# Nanobody substitutions against a DUF4258 domain-containing protein

Target, from Candidatus Daviesbacteria: MKIVFTDHLLTRLKQRKISRNIVKEIFNQSLENYWDNLRNRHIVIGEVLYQGKYRKVMVAYDIIEKRIEAVTIHPITETEIKHRLQSGRWNYEKSKRKES

Starting nanobody: QVQLVESGGGLVQPGRSLRLSCAASGYTYSPFLMAWYRQAPGKQRELVASIINNGYTYYADSVKGRFTISRDNGKNTVYLQMNSLKPEDTAVYYCNVGFDDYWGQGTQVTVSS

In silico complex, binder last:
């Protein structure tokens, strides 16, 4: 299975001089995983170097057969995550997930 | 340091079953993606099956309905149940975890009369 970047995401990464490896690192960490009920997309969160600081950064993605399409990337705060969960916009995507 | 250990390969007759296991150690978090690849002599390595941490699975057409991938996130272990084995399933089977280009040593599966 491969990660494919949308043209929109590739353009944003180039403009902001963000390494493609940052996206890979976020997936490899897979610290938090959610479903976005508004956009019908999967969300993965890692903690990575972004604009000079380590912070939580989310990637929204779709699963299309044998590939993962990464669609957008942006930093996110704990307060924003909490709000999206409380509002019901996001749900946990790991009823069987275990931290370890 | 990430380590991947495959087990469960062997020599079996056509129509029999094998169960492969791959234990991943050295991961701080539950891996996003766990996958099985295989490589037959003289051929390119191909994806057999994959599973992500939300339960989504993918199977190559050649193994659909015969092979089942599963994972135990508590043990960071991925399994491949291989039923109704055919001679064309003969290959070295490799475990791959995440997108880090970490691979196990491989386990040989030979299906022959």
């Amino acid at each position: 299975m491969k990660i494919v970047f949308t043209d929109h995401l590739l353009t944003r990464l180039k403009q902001r001089k963000i390494s493609r490896n940052i996206v890979k690192e976020i997936f490899n960490q897979s610290l938090e995983n959610y479903w976005d009920n508004l956009r019908n997309r999967h969300i993965v969160i890692g903690e990575v170097l972004y604009q000079g600081k380590y912070r939580k950064v989310m990637v929204a993605y779709d699963i299309i057969e044998k590939r993962i399409e990464a669609v957008t990337i942006h930093p996110i705060t704990e307060t924003e995550i909490k709000h999206r969960l409380q509002s019901g916009r996001w749900n946990y995507e790991k009823s069987k997930r275990k931290e370890s | 340091q990430v380590q991947l250990v495959e087990s469960g390969g062997g020599l079996v007759q056509p129509g029999r079953s094998l169960r492969l296991s791959c234990a991943a150690s050295g991961y701080t978090y539950s891996p996003f993606l766990m996958a099985w690849y295989r490589q037959a002599p003289g051929k390119q390595r191909e994806l057999v099956a994959s599973i992500i941490n939300n339960g989504y699975t993918y199977y190559a057409d050649s193994v659909k309905g015969r092979f089942t991938i599963s994972r135990d996130n508590g043990k960071n272990t991925v399994y491949l149940q291989m039923n109704s084995l055919k001679p064309e399933d003969t290959a070295v089977y490799y475990c791959n975890v995440g997108f880090d280009d970490y691979w196990g040593q491989g386990t040989q599966v030979t299906v022959s009369s």

The site spans the target's N-terminus, a helix bearing Lys24 and Phe27, and strands bearing Tyr61, Ile63 and Ile68, with adjoining loops. Numbering is sequential along each chain, not an antibody scheme. All structures and outcomes here are computed predictions, untested by experiment.

## 1. F32P and N54H

This pair is computed to be strongly unfavorable. Beforehand, CDR1's Phe32 rests against target Phe27, Ser30, Tyr61 and Ile68, while CDR2's Asn54 hydrogen-bonds to target His42 and touches Glu93. The variant has no reliable placement. Proline removes an aromatic ring and constrains the backbone, though either substitution could be responsible.

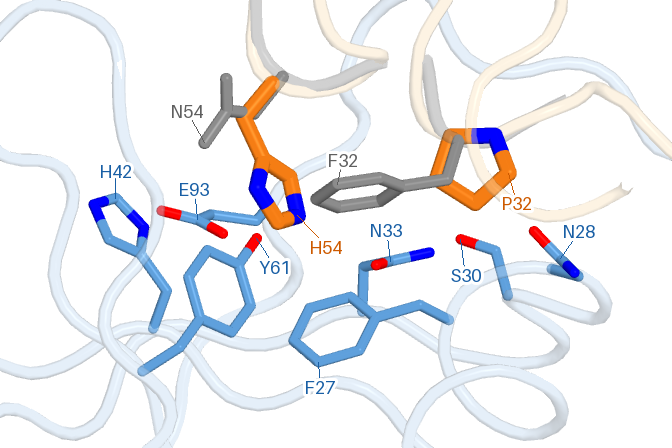
F32P and N54H, laid onto the earlier pose near target Phe27, His42 and Tyr61, with old side chains gray, new ones orange and target residues blue. Dashes in these pictures mark polar contacts in a single prediction; the text counts only contacts that most of the models share.

## 2. I52S and D100E

These substitutions are predicted to diminish binding. CDR2's Ile52 lies against target Ile63, a nonpolar contact that small, polar serine does not replace. In CDR3, Glu100 grazes target Met1 and Lys2, whereas Asp100 grazed Lys24. Binder Phe32 also loses target Ser30.

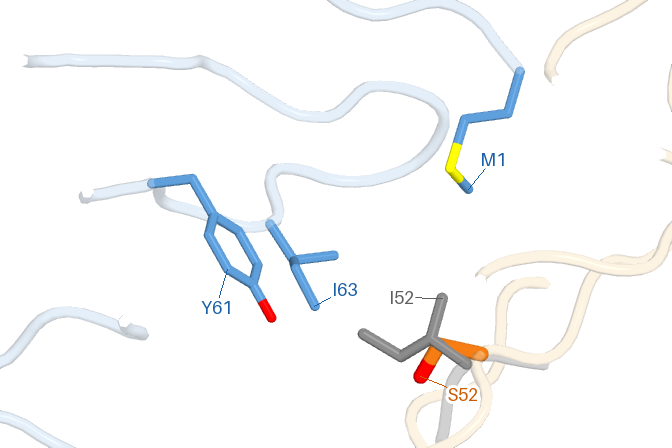
I52S beside target Met1, Tyr61 and Ile63.

## 3. F32A and Y58R

Predicted binding falls sharply, and no pose can be trusted. Alanine strips the ring from binder position 32. In CDR2, arginine replaces a tyrosine lying against target Glu65 and Lys66, bringing a charge that could attract the former but repel the latter.

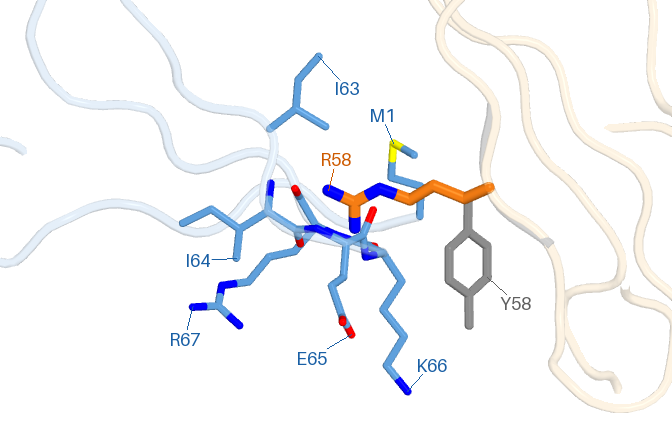
Y58R, laid onto the earlier pose near target Glu65 and Lys66.

## 4. F32L and Y58H

The combination is computed to be unfavorable. Binder Leu32 keeps target Phe27 and Tyr61 and forms a backbone-to-backbone hydrogen bond with Phe27, but loses Ser30 and Ile68. His58 retains target Lys66 without Glu65. Both smaller side chains appear to cover less surface.

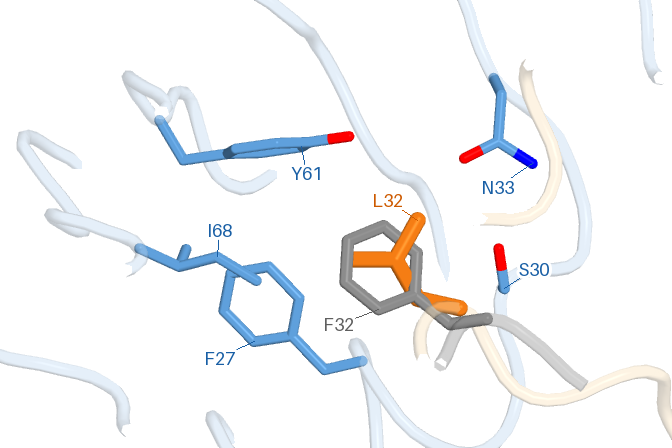
F32L with target Phe27, Ser30, Tyr61 and Ile68.

## 5. T28Y and F32Y

A large drop in binding is predicted. CDR1's Thr28 has no stable target contact to lose, and the variant's placement is too uncertain to show new ones. The hydroxyl added at binder position 32 may fit poorly in its largely nonpolar surroundings, although the bulk added at 28 could also matter.

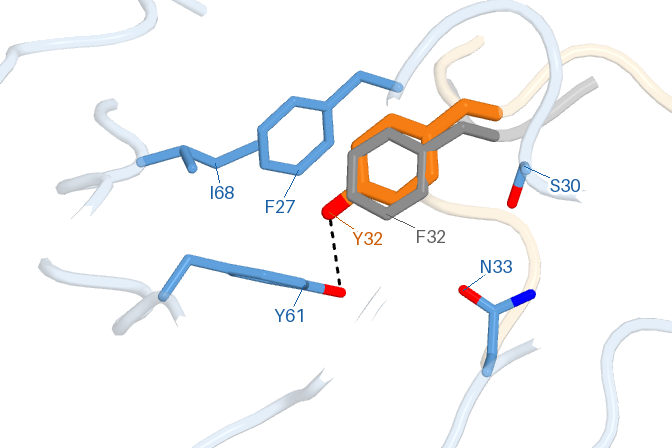
F32Y near target Phe27, Tyr61 and Ile68.

## 6. Y29F and Y56H

Together these are predicted to diminish binding. Without its hydroxyl, CDR1 residue 29 keeps target Leu31 but loses Gln29, suggesting that the polar tip is useful. CDR2's His56 contacts target Ile63 as tyrosine did, with a smaller, more polar ring. Binder Phe99 gains target Met1.

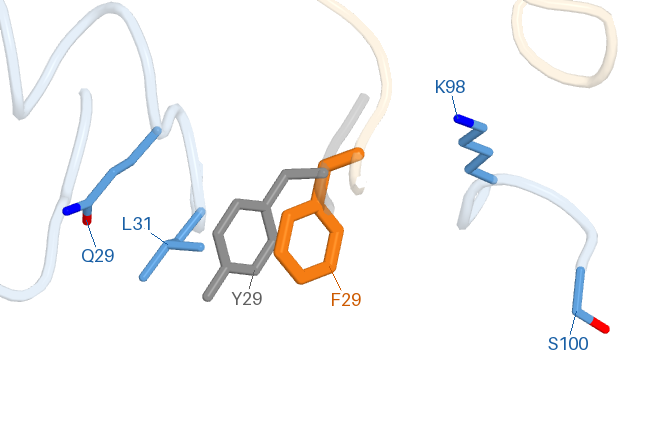
Y29F beside target Gln29 and Leu31.

## 7. S30I and N54H

This variant is computed to be favorable and becomes the running best. CDR1's Ser30 only skims target Gln29 and Ser30, whereas isoleucine lies against target Lys98. Binder His54 keeps target Glu93 and hydrogen-bonds to Tyr61 instead of His42. Either change may help, and the tolerance of histidine here points to proline as the problem in variant 1.

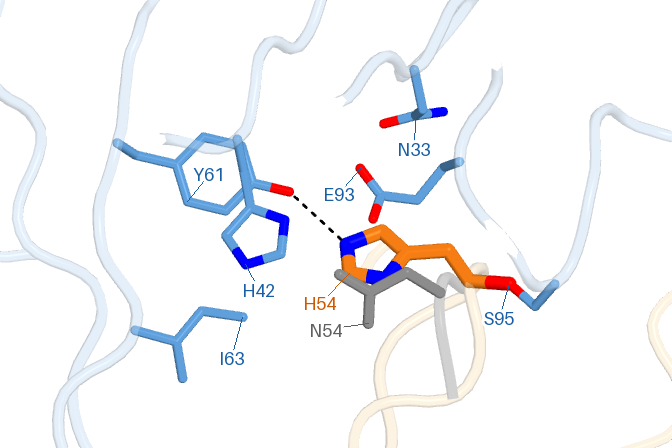
N54H among target His42, Tyr61 and Glu93.

## 8. I52L and F99I

Predicted binding is essentially unchanged, so the running best stays. The pose shifts, with binder Leu52 meeting target Ile68 instead of Ile63. In CDR3, Ile99 keeps target Ile3 and Phe27 but gives up phenylalanine's contacts with Lys2 and Ile68. Binder Asp100 gains a hydrogen bond to target Asn28, perhaps offsetting binder Asp101's lost salt bridge to Lys24.

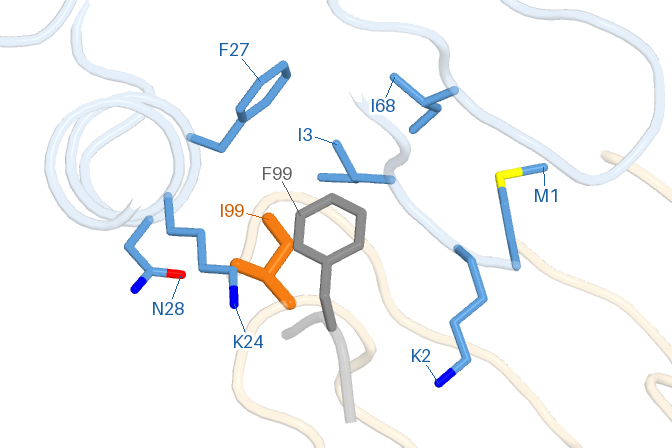
F99I near target Ile3, Phe27 and Ile68.

## 9. Y29F and F32Y

The computed effect is strongly unfavorable. Both CDR1 residues stay aromatic, yet no dependable pose remains to show their former contacts around target Leu31 and Phe27. Since Phe29 allows a pose in variant 6, suspicion falls on Tyr32, shared with variant 5.

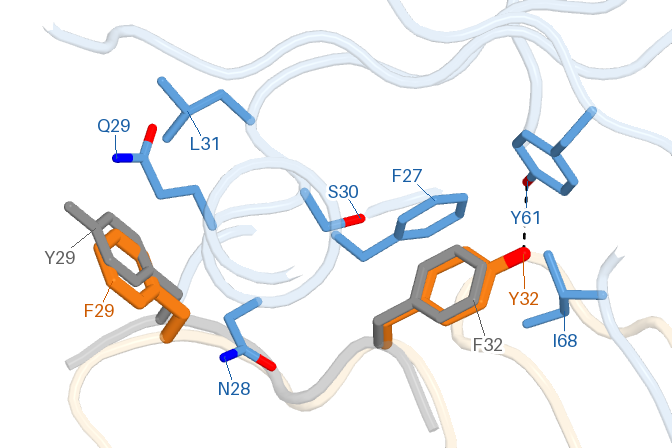
Y29F and F32Y near target Phe27, Gln29, Leu31 and Tyr61.

## 10. F32L and D101G

Binding is predicted to diminish. Binder Leu32 holds target Phe27 and Ser30 but misses Tyr61 and Ile68, again covering less than phenylalanine. Glycine removes CDR3's salt bridge from Asp101 to target Lys24. Binder Phe99 gains a backbone hydrogen bond to target Asn28 and loses Lys2.

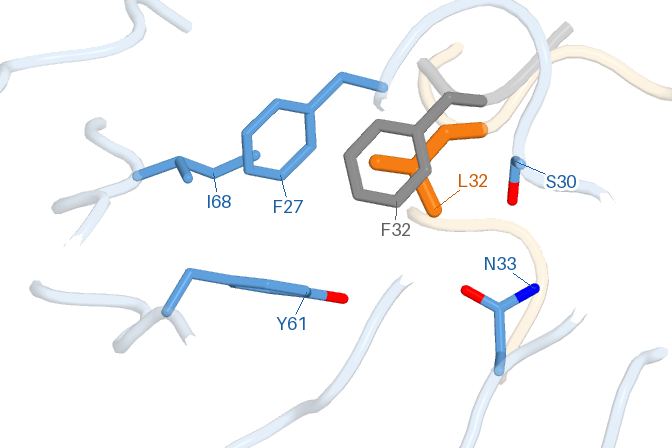
F32L alongside target Phe27, Ser30, Tyr61 and Ile68.

## 11. L33M and D100G

The pair is predicted to boost binding and is carried forward. CDR1's Met33 contacts target Met1 as leucine did, while neither Asp100 nor Gly100 steadily touches the target. Binder Tyr56 gains a hydrogen bond to the backbone of target Glu65, and Phe99 loses target Ile68. Added flexibility may ease the fit, but the contacts offer no clear explanation.

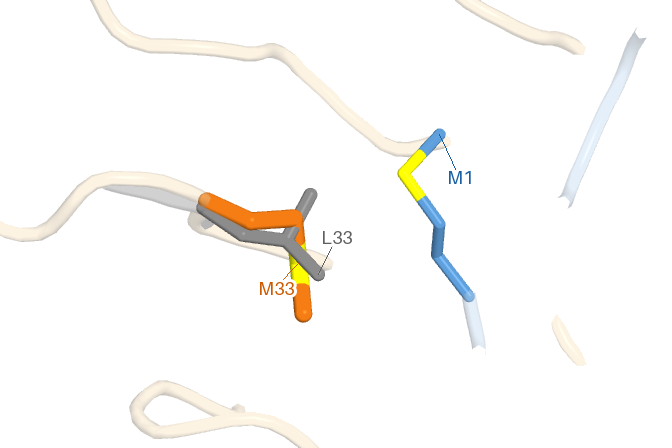
L33M next to target Met1.

## 12. F32V and F99G

These changes are computed to be highly unfavorable, leaving the placement unresolved. Binder Phe32 and Phe99 both rest on target Phe27, with Phe99 also reaching Ile3 and Lys24. Valine and glycine probably leave too little side chain to cover this patch.

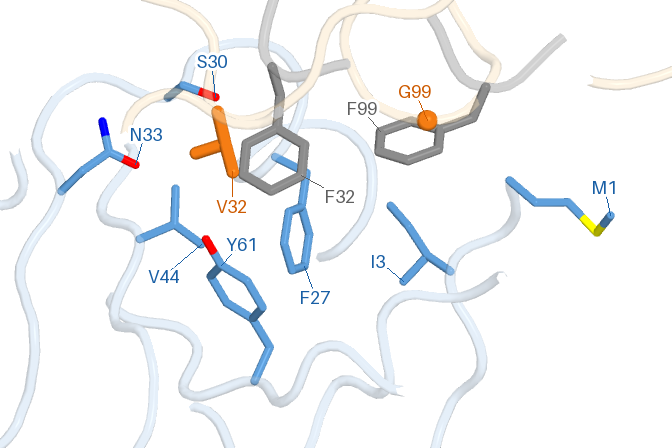
F32V and F99G near target Ile3, Phe27 and Tyr61.

## 13. F32S and Y56L

This variant is predicted to diminish binding greatly and yields no credible pose. Serine offers little to the hydrophobic surface under binder Phe32. Leucine might still suit target Ile63, but lacks Tyr56's hydroxyl for hydrogen bonding near the Glu65 backbone.

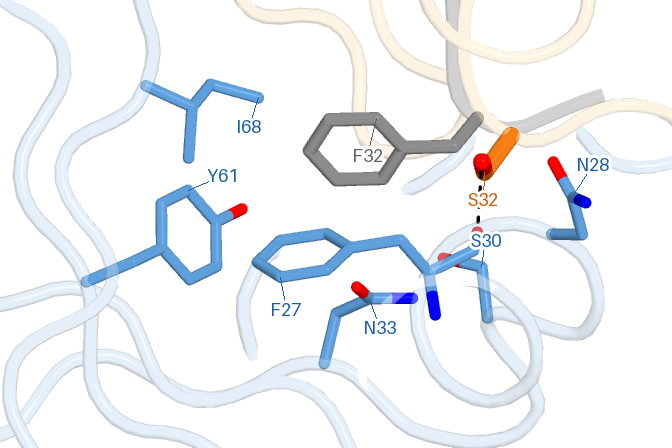
F32S near target Phe27, Tyr61 and Ile68.

## 14. H54N and G98N

The result is computed to be unfavorable. Restoring binder Asn54 keeps target Glu93 but drops the hydrogen bond to Tyr61. CDR3's Asn98 hydrogen-bonds to and lies against target Asn28, which glycine only brushed. Binder Phe99 regains target Ile68, but framework Leu47 loses target Lys66 and binder Asp101 loses its salt bridge. The outcome fits a preference for His54 without isolating it.

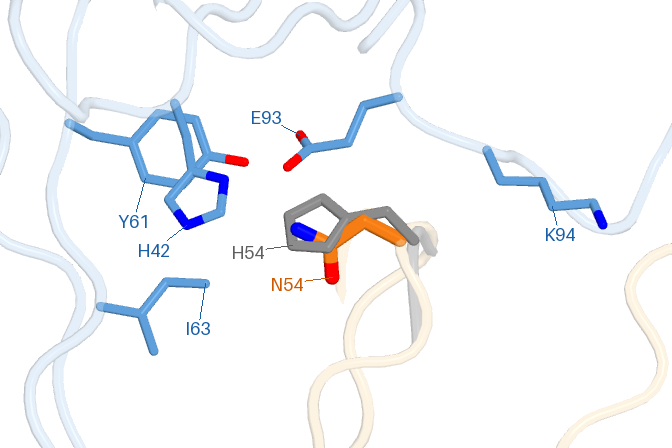
H54N among target His42, Tyr61 and Glu93.

## 15. F32L and D101R

Predicted binding declines steeply, with no trustworthy pose. Binder Leu32 permits one in variants 4 and 10, so Arg101 plausibly adds to the damage: it replaces the salt bridge to target Lys24 with a like charge.

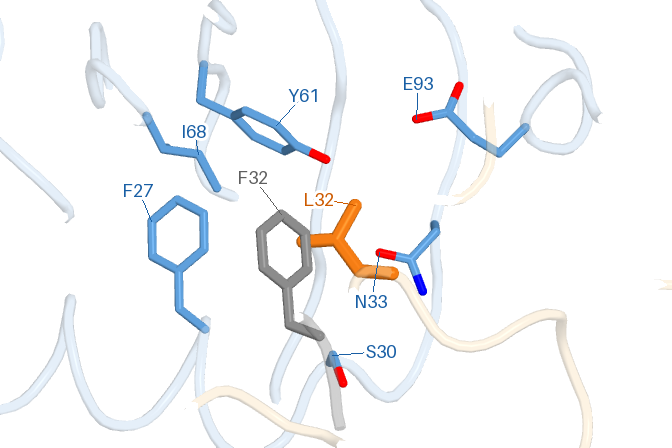
F32L near target Phe27, Tyr61 and Ile68.

## 16. I30L and I52Q

These substitutions are computed to be very unfavorable. Binder Leu30 settles against target Arg97, which isoleucine only grazed. Polar Gln52, however, merely brushes target Ile63 and Ile68, where isoleucine contacted Met1 and Ile63. Binder Leu47 loses target Lys66 and Tyr56 loses its hydrogen bond, although Phe99 gains target Met1 and Ile68. As with serine, polarity at 52 looks costly.

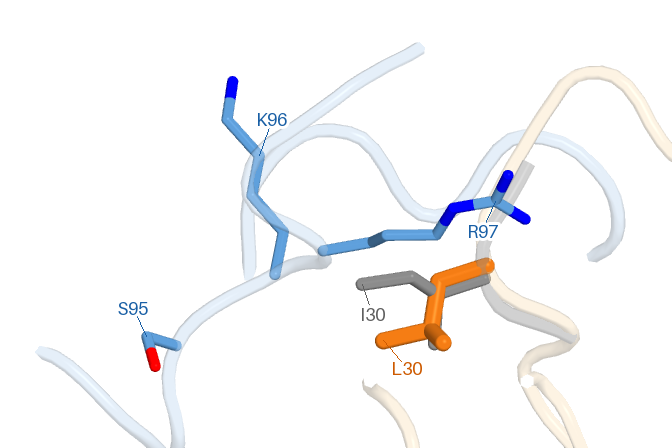
I30L beside target Ser95, Lys96 and Arg97.

## 17. S50I and F99I

This combination is predicted to boost binding and becomes the running best. CDR2's Ser50 hardly reaches target Met1, whereas isoleucine contacts both Met1 and Lys66. Binder Ile99 preserves phenylalanine's contacts with target Ile3, Lys24 and Phe27. Binder Tyr29 gains target Asn28, while Ile52 loses target Ile63 and Asp101 loses its salt bridge. The added packing at 50 is a plausible source of the gain, though neither substitution is tested alone.

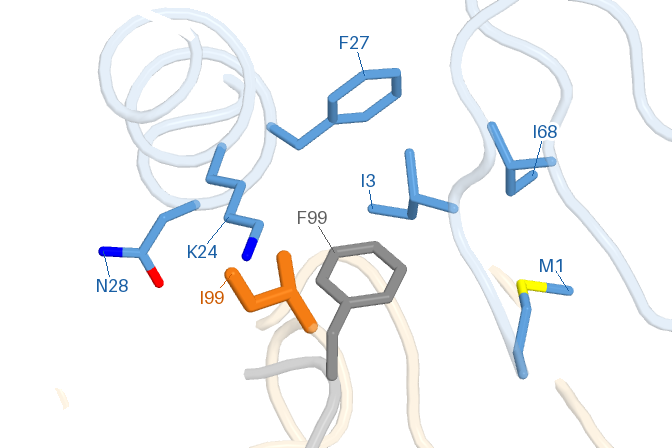
F99I near target Ile3, Lys24 and Phe27.

## The resulting design and what the target favors

Variant 17 is the overall best, carrying S30I, L33M, S50I, N54H, F99I and D100G. It is predicted to bind far better than the start, with a confidently modelled interface.

Final sequence: QVQLVESGGGLVQPGRSLRLSCAASGYTYIPFMMAWYRQAPGKQRELVAIIINHGYTYYADSVKGRFTISRDNGKNTVYLQMNSLKPEDTAVYYCNVGIGDYWGQGTQVTVSS

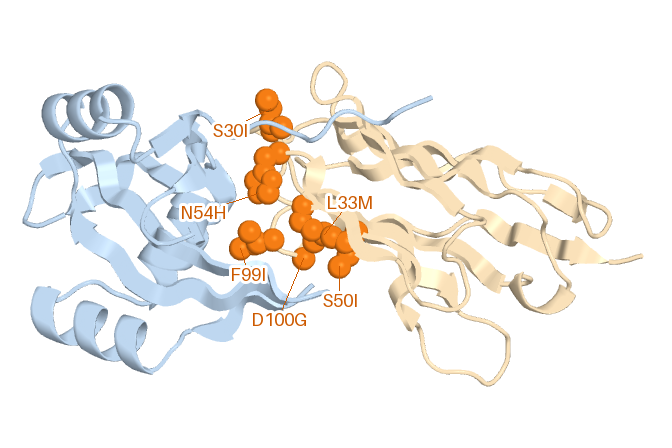
The final complex, with the target pale blue, the binder pale orange and side chains that differ from the start as orange spheres.

The predictions favor phenylalanine at binder position 32, spanning target Phe27, Ser30, Tyr61 and Ile68. Every variant replacing it fares worse, though each carries a second substitution. Beside it, phenylalanine or isoleucine at binder position 99 covers target Ile3 and Phe27. Target Met1 suits nonpolar side chains at binder positions 33, 50 and 52, while framework Tyr37 hydrogen-bonds to its backbone.

Around this core, the favored binder keeps Tyr29 against target Gln29 and Leu31, Tyr56 against Ile63, and Tyr58 against Glu65 and Lys66. Hydrogen bonds join binder Tyr27 to target Asn28, Asn53 to Ser30, His54 to Tyr61, and Tyr56 to the Glu65 backbone.

With the caveat that all substitutions come in pairs, the predictions argue against shrinking or hydroxylating binder Phe32, polar residues at 52, glycine at 99 and positive charge at 101. The salt bridge to target Lys24 appears dispensable.